The starting design is a 94-residue helical minibinder against the sporulation regulator WhiA C-terminal domain-containing protein from Mycolicibacterium. Every structure and outcome described here is a model prediction, not an experimental result.

Target sequence: MRRARETGQRTSAQAQQVLAELLASGRYPHWVAVLQHRVDHPTASLRELAQTMVPPMTKDAYAAQLRRALQTAQHHTREVTTS

Starting binder: SRRERERIAILEFLDEFGHIVDRAVAARRAARDEGDEAARRRAEALVREGIRKLREFKRRHPGAAPELVRMIRLLMSDDPGQREIAEEVIDEVL

Structure prediction before any mutation:
């Protein structure tokens, strides 16, 4: 569906921004893995992303880690701008 | 700075802890749905690992523990299973 593809592209753009920040640190292997996979497959569904991870993840685990990575980046951005 | 070191430690903890929680949730589900005794033991081991990691964090960064707990509650909230495991770990340590 067009809406789902557009959501995936927006989430992939967010993941790319967060991934660049996290890669500079080298400290977050689980978040980096899910973010990189999102970036590499911007139109894939969460189910497709989870199934094609190495090792494979459940959809729920993939979605949770992706959400945590994005929320953590959002929290970090807010902290920097209010400092 | 100490604040920056503590923030890094919190984030490193959360990355690993989320992985532990997700595996524990899956193992508890398998144990419950299929009567899988091995899955039940895996879930128990994962909860113990989470407890050990939180104790170590509190020992190394006692002043940062309240912020870490707040972040655990924020990030381990997708469903009741995540919240239950997170609160069990927090209650055991704190």
């Amino acid at each position: 569906m067009r809406r789902a593809r557009e959501t995936g592209q927006r989430t992939s753009a967010q993941a790319q921004q967060v991934l660049a920040e996290l890669l500079a640190s080298g400290r977050y292997p689980h978040w980096v893995a899910v973010l990189q996979h999102r970036v590499d497959h911007p139109t894939a569904s969460l189910r497709e992303l989870a199934q094609t991870m190495v090792p494979p993840m459940t959809k729920d685990a993939y979605a949770a880690q992706l959400r945590r990575a994005l929320q953590t980046a959002q929290h970090h951005t807010r902290e920097v701008t209010t400092s | 700075s100490r604040r920056e070191r503590e923030r890094i430690a919190i984030l490193e903890f959360l990355d690993e802890f989320g992985h532990i929680v997700d595996r524990a949730v899956a193992a508890r589900r398998a144990a419950r749905d299929e009567g899988d005794e091995a899955a039940r033991r895996r879930a128990e081991a994962l909860v113990r690992e989470g407890i050990r990691k939180l104790r170590e964090f509190k020992r190394r960064h006692p002043g940062a523990a309240p912020e870490l707990v707040r972040m655990i509650r924020l990030l381990m909230s997708d469903d009741p299973g995540q919240r239950e495991i997170a609160e069990e770990v927090i209650d055991e340590v704190l």

The binder's first helix supplies much of the interface. Its Asp15 hydrogen-bonds to the backbone of target His30 and Trp31, while its Leu11 and Leu14 lie against that tryptophan. Along the same helix, Arg7, Glu12, Asp22 and Arg29 form salt bridges with target Glu79, Arg27, Arg68 and Asp60, respectively. The binder's third helix, the following loop and its fourth helix meet the target helix bearing Arg67 and Arg68.

## Variant 1: D15V

The predicted change in binding for D15V is a large decrease. Binder Asp15 nestles against target Tyr28, His30 and Trp31, whereas the valine variant has no reliable placement. Valine's side chain cannot accept hydrogen bonds, so it probably leaves the target backbone without a partner.

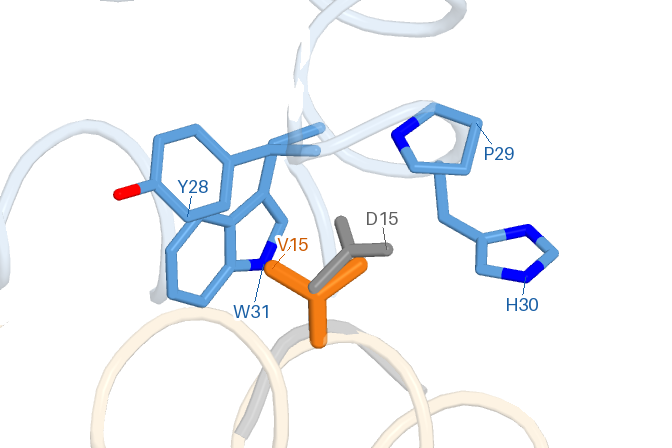
D15V overlaid on the earlier pose, with the old side chain gray, the new one orange, and target Tyr28, Pro29, His30 and Trp31 blue. The close-ups each come from a single predicted structure, whose polar contacts are dashed; a bond that most other predictions lack is treated as absent in the text.

## Variant 2: D15E

If the binder is given D15E, it is expected to bind much worse. Glutamate keeps aspartate's contacts, including the backbone hydrogen bonds, but binder Leu11 comes away from target Trp31. The extra methylene may disturb nearby packing, suggesting that length matters as well as charge.

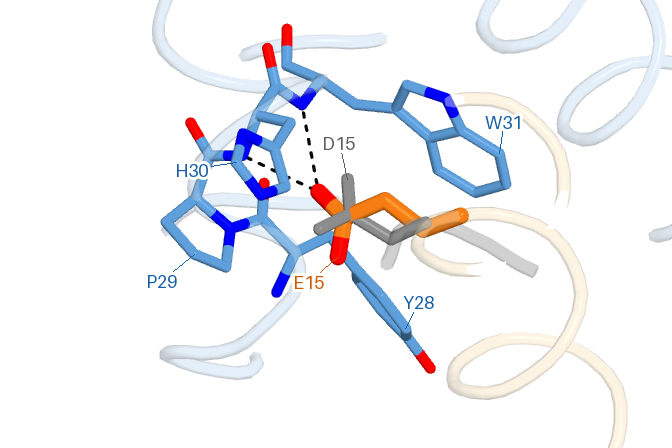
D15E beside target Tyr28, Pro29, His30 and Trp31.

## Variant 3: L11R

Introduced into the first helix, L11R is a major setback for predicted binding. Leucine rests against target Tyr28 and Trp31; with arginine, no convincing pose emerges. A long, charged side chain is probably costly to bury between these aromatic rings.

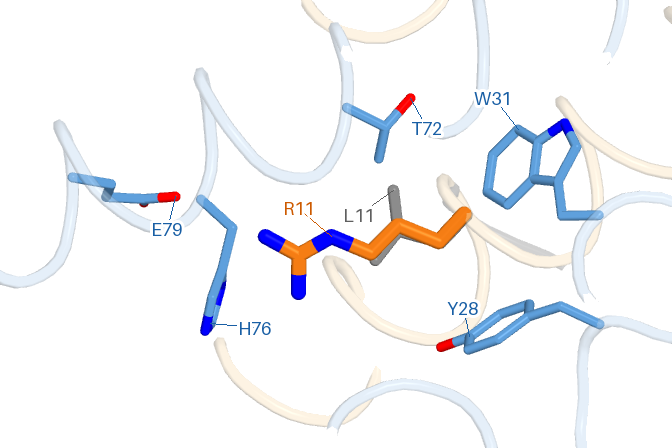
L11R overlaid on the earlier pose, near target Tyr28, Trp31 and His76.

## Variant 4: R7H, R29F, E67R

The variant with R7H, R29F and E67R looks like a long step backward in the prediction. Binder Arg7 had engaged target His76 and Glu79, and binder Arg29 target Asp60, while Glu67 in the binder's third helix had no stable partner. Removing the salt bridges may explain why the placement becomes uncertain, but the individual effects cannot be separated.

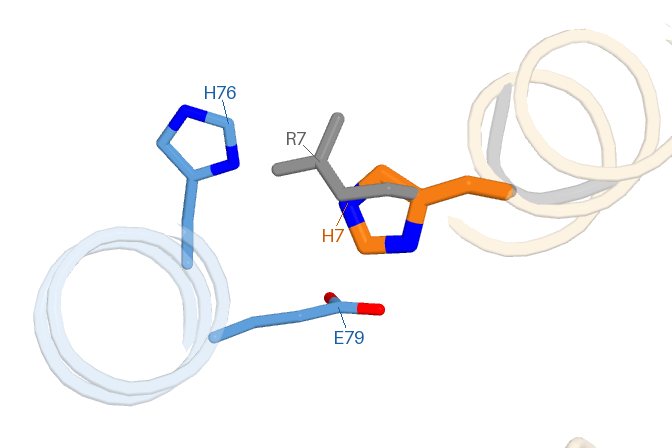
R7H overlaid on the earlier pose, near target His76 and Glu79.

## Variant 5: D15N, M71F, S77N

With D15N, M71F and S77N in place, the binder is predicted to bind far worse, and its pose is unresolved. Previously, its third-helix Met71 lay against target His75 and its loop Ser77 grazed target Arg67. Asparagine keeps roughly the size of binder Asp15 but removes the charge, a plausible cause that this combination does not isolate.

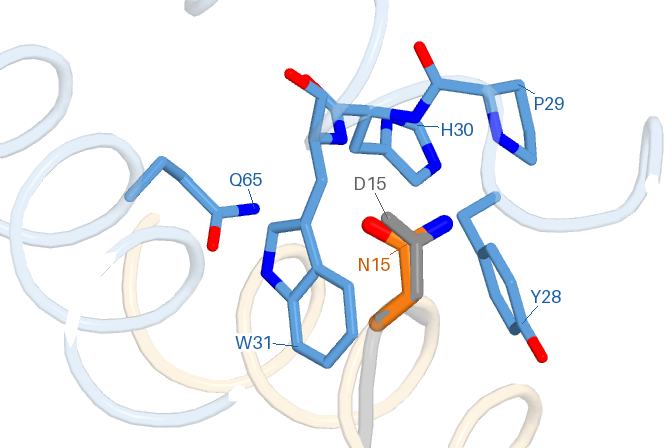
D15N overlaid on the earlier pose, near target Tyr28, His30 and Trp31.

## Variant 6: L11Y, L75A, D78W

For L11Y, L75A and D78W together, computed binding is greatly weakened relative to the running best, with no dependable pose. Tyrosine may crowd the space binder Leu11 occupied, alanine trims binder Leu75 where it met target Arg68 and Gln71, and tryptophan removes the binder loop's salt bridge to target Arg67. Any of these could contribute.

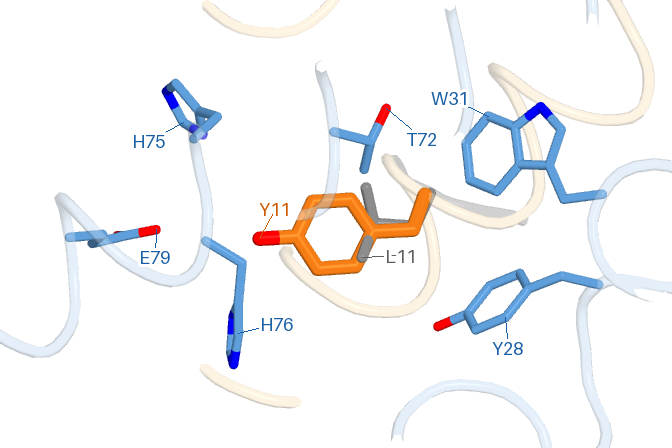
L11Y overlaid on the earlier pose, near target Tyr28, Trp31 and His75.

## Variant 7: R7Q

R7Q brings a large decrease in predicted binding. Binder Arg7 hydrogen-bonds to target His76 and pairs with target Glu79; the glutamine variant cannot be placed with confidence. Glutamine can still form hydrogen bonds, so arginine's charge or reach seems to matter.

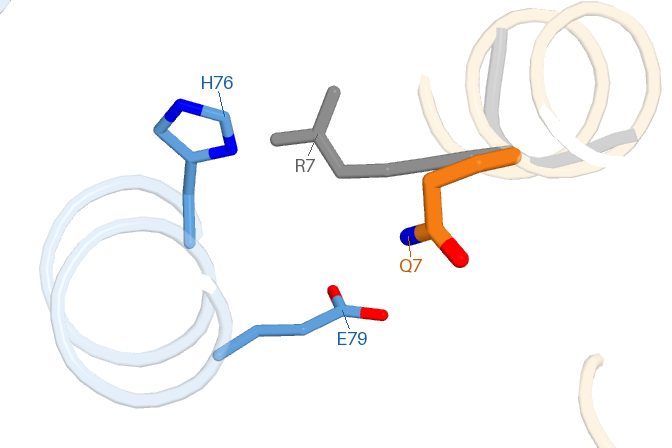
R7Q overlaid on the earlier pose, near target His76 and Glu79.

## Variant 8: L14F

Given L14F, the binder is expected to bind much worse. Its first-helix Leu14 touches target Trp31, and phenylalanine leaves no well-defined complex. Both side chains are hydrophobic, so the larger, rigid ring may simply fit poorly.

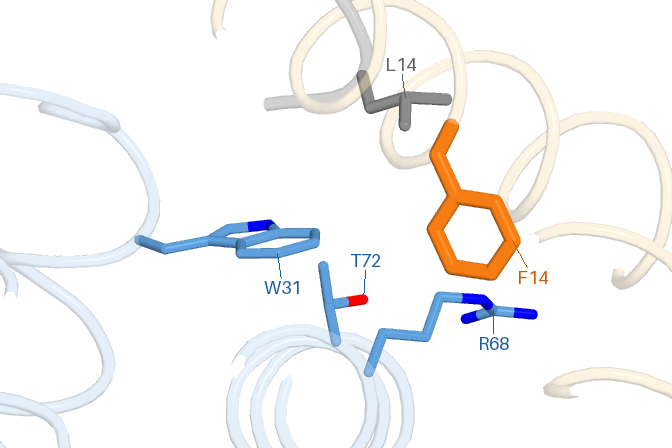
L14F with target Trp31, Arg68 and Thr72.

## Variant 9: Q82R

Introduced into the fourth helix, Q82R is a severe setback for modelled binding. Binder Gln82 hydrogen-bonds to target Arg68, whereas the variant finds no clear pose. Placing a positive charge beside the target's arginines probably creates repulsion.

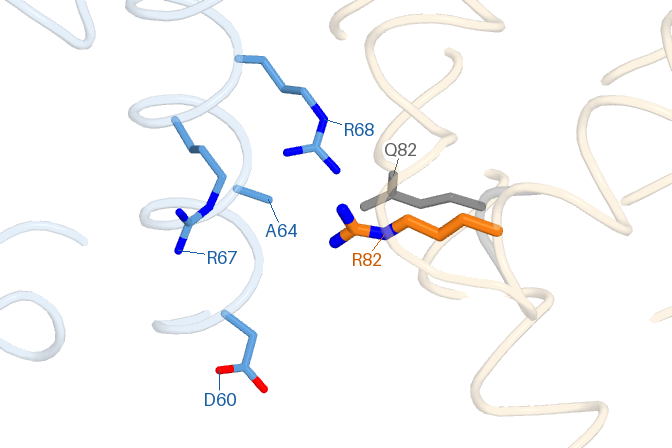
Q82R with target Asp60, Ala64, Arg67 and Arg68.

## Variant 10: L74M

The L74M variant looks like a wash for predicted binding. Leu74, in the binder's third helix, only brushes target Arg67 and Gln71, while flexible methionine reaches target His75. The added contact brings no evident benefit, and the starting design remains the running best.

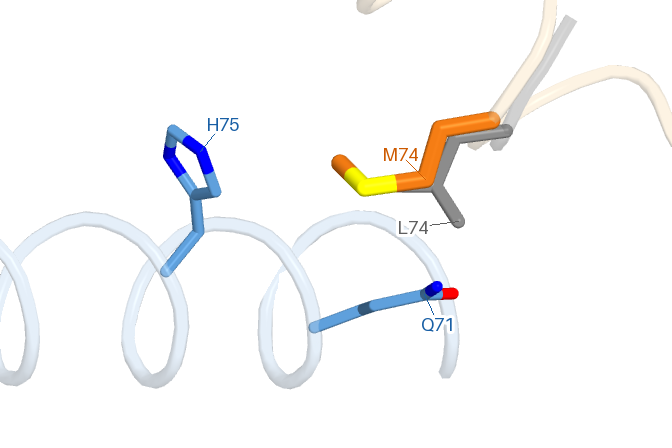
L74M with target Gln71 and His75.

## Variant 11: H19S, D22W, L75W

With H19S, D22W and L75W in place, the binder is predicted to bind better, and all three substitutions carry forward. Binder Ser19 keeps histidine's contact with target His30. Binder Trp22 gives up aspartate's contact with target Ala61 and salt bridge to Arg68, instead covering target His30, Met53, Pro55, Met57 and Gln65 and hydrogen-bonding to the Pro55 backbone. Binder Trp75 stays against target Arg68 and Gln71 and also reaches Trp31 and Thr72.

The pose shifts as well. Binder Arg7, Leu11 and Ala26 gain packing against target Glu79, His75 and Pro55, respectively, while binder Leu11 and Leu14 ease off target Trp31 and binder Glu12 leaves target Tyr28. Broader aromatic contact may help, but no single substitution can take the credit.

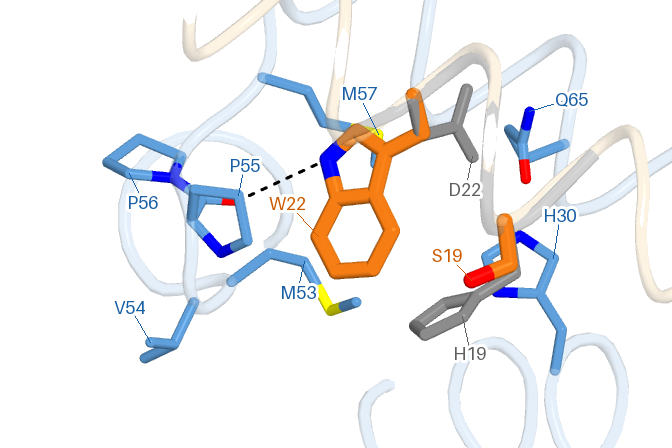
D22W and H19S, with the old binder overlaid on the new pose, near target His30, Met53, Pro55, Met57 and Gln65.

## Variant 12: I8D

For I8D, computed binding is weakened relative to the new running best. The binder's first-helix Ile8 leans on target Arg27, whereas aspartate only skims target Arg27 and Glu79. Binder Arg7 and Trp75 also lose packing against target Glu79 and Gln71, respectively. Nonpolar contact seems more useful here than an acid close to a target glutamate.

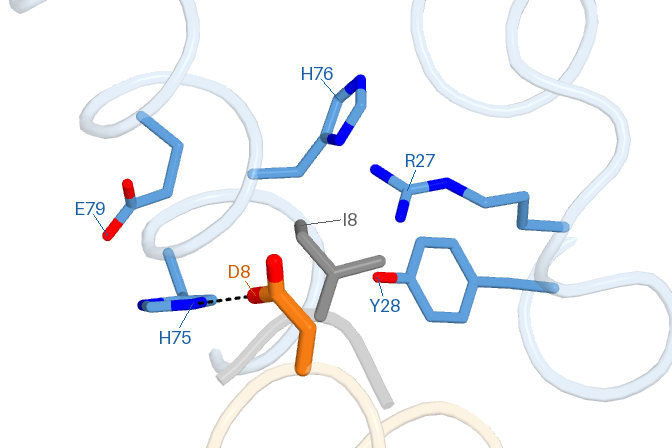
I8D with target Arg27, Tyr28 and Glu79.

## Variant 13: E4K, L14M, D15Y

The predicted effect of E4K, L14M and D15Y, all in the first helix, is a large drop in binding, with no trustworthy pose. Binder Glu4 and Leu14 had only glancing contact with target Glu79 and Trp31, respectively. Replacing binder Asp15 and its hydrogen bonds with bulky tyrosine is the likeliest cause, although it is not tested alone.

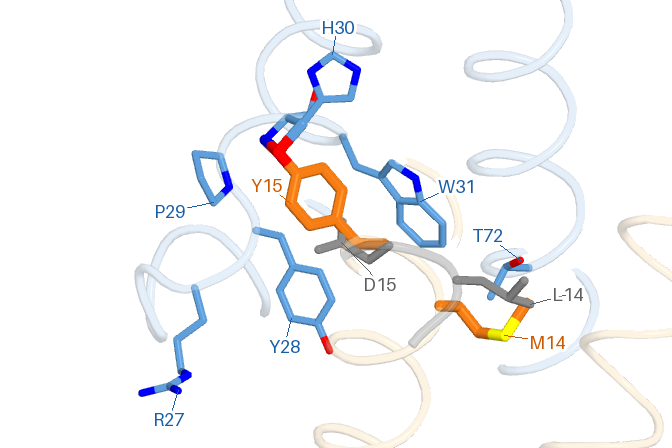
D15Y and L14M with target Tyr28, His30, Trp31 and Thr72.

## Variant 14: W22S

If the binder is given W22S, it is expected to bind better, and this becomes the running best. Serine trades tryptophan's broad contact around target Pro55 for a hydrogen bond to target Gln65, and binder Trp75 loses its backbone hydrogen bond to target Arg68. The contacts alone do not explain the gain, though a small polar residue may fit with less strain.

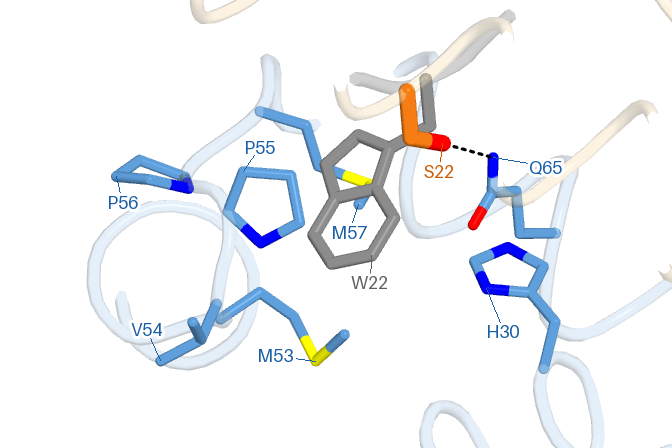
W22S with target His30, Pro55, Met57 and Gln65.

## Variant 15: E12D

Introduced into the first helix, E12D is a major setback for predicted binding. The salt bridge to target Arg27 survives, but neither binder Asp12 nor binder Ile8 now packs against that arginine. Glutamate's extra length apparently lets charge pairing and packing coexist.

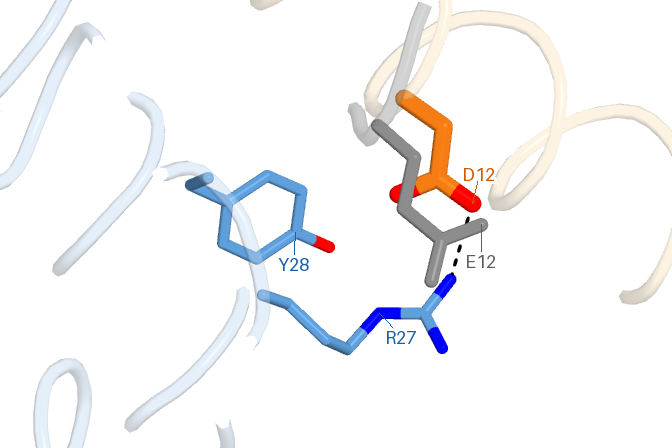
E12D with target Arg27 and Tyr28.

## Variant 16: L11A, D15E, S19D

The variant with L11A, D15E and S19D looks like a big step backward in modelled binding, and its placement is uncertain. Alanine removes most of binder Leu11, which lay against target Tyr28, Thr72 and His75, while aspartate adds a charge where binder Ser19 met target His30. D15E already fared badly alone, so the share of the other substitutions is unknown.

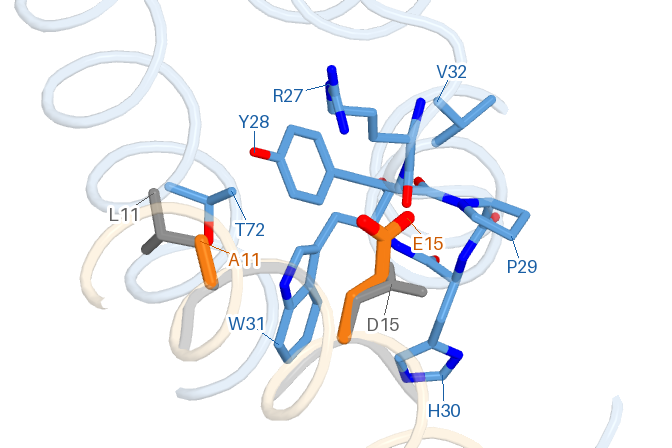
D15E and L11A overlaid on the earlier pose, near target Tyr28, His30, Trp31 and Thr72.

## Variant 17: G18F

With G18F in place, the binder is predicted to bind better, giving a new running best. Its first-helix Gly18 scarcely reached target His30, Trp31 and Gln65; phenylalanine now settles against the latter two. Binder Glu4 also gains a hydrogen bond to target Thr82. The ring probably fills empty space, and replacing glycine may also steady the helix.

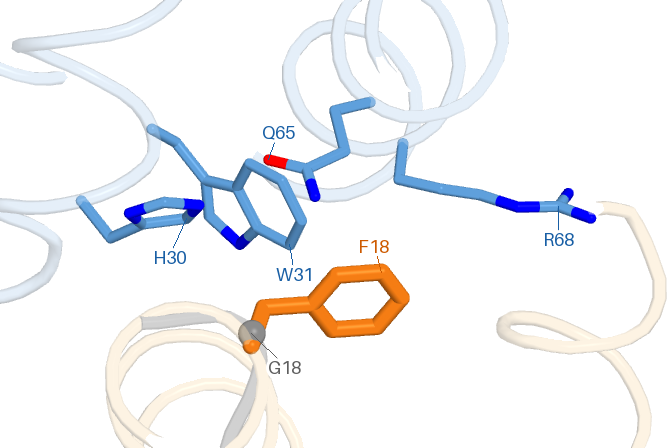
G18F with target His30, Trp31, Gln65 and Arg68.

## Variant 18: D79L

For D79L, computed binding is essentially unchanged relative to the running best, so aspartate stays. In the binder's loop, Asp79 hydrogen-bonds to target Thr58 and touches Ala61, while leucine lies against target Ala61 and Ala64. Binder Ser22 leaves target Pro55, and binder Glu4 loses its bond to target Thr82 but also moves away from the like-charged target Glu79. These gains and losses may cancel.

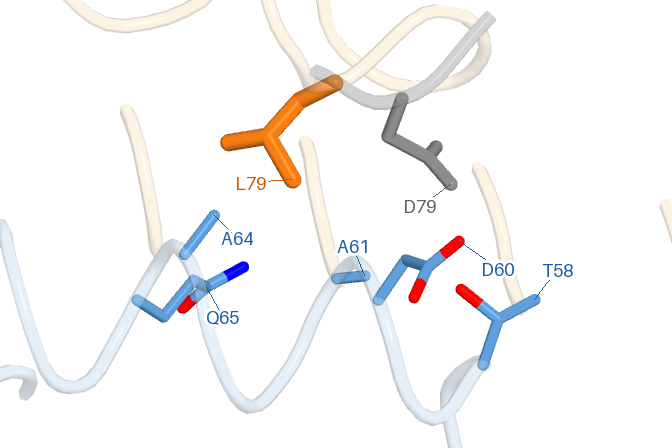
D79L with target Thr58, Ala61 and Ala64.

## What the target wants

The best design overall carries G18F, H19S, D22S and L75W. It is predicted to bind far better than the start, with a confidently modelled interface.

Final binder: SRRERERIAILEFLDEFFSIVSRAVAARRAARDEGDEAARRRAEALVREGIRKLREFKRRHPGAAPELVRMIRLWMSDDPGQREIAEEVIDEVL

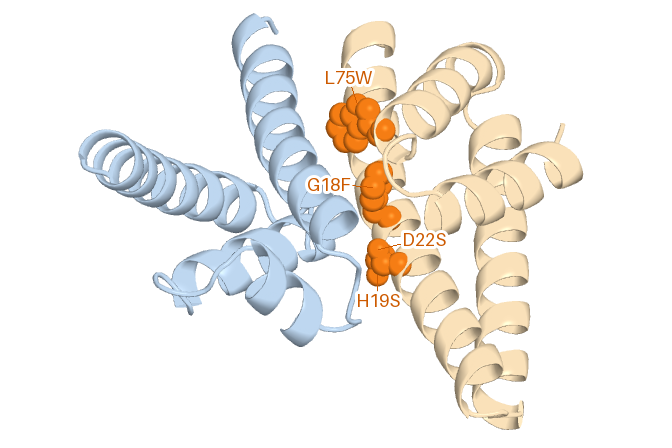
The final complex, with the target pale blue, the binder pale orange and the side chains that differ from the start as orange spheres.

The predictions favor a first helix anchored by aspartate at binder position 15, against the backbone of target His30 and Trp31. They also favor long charged side chains at binder positions 7 and 12: arginine for target Glu79 and glutamate for target Arg27. Between them, binder Ile8 and Leu11 supply aliphatic packing.

Aromatic residues at binder positions 18 and 75 both meet target Trp31, although only Phe18 shows its benefit in isolation. Serine is preferred to tryptophan at binder position 22 and is accommodated at 19. In the binder's loop, acidic Asp78 complements target Arg67 and Arg68.

The predictions argue against changing the length of the acids at binder positions 12 and 15, neutralizing position 7, or introducing aspartate at 8, arginine at 11 or 82, or phenylalanine at 14. Extra hydrophobic contact at binder positions 74 and 79 offers no clear predicted gain.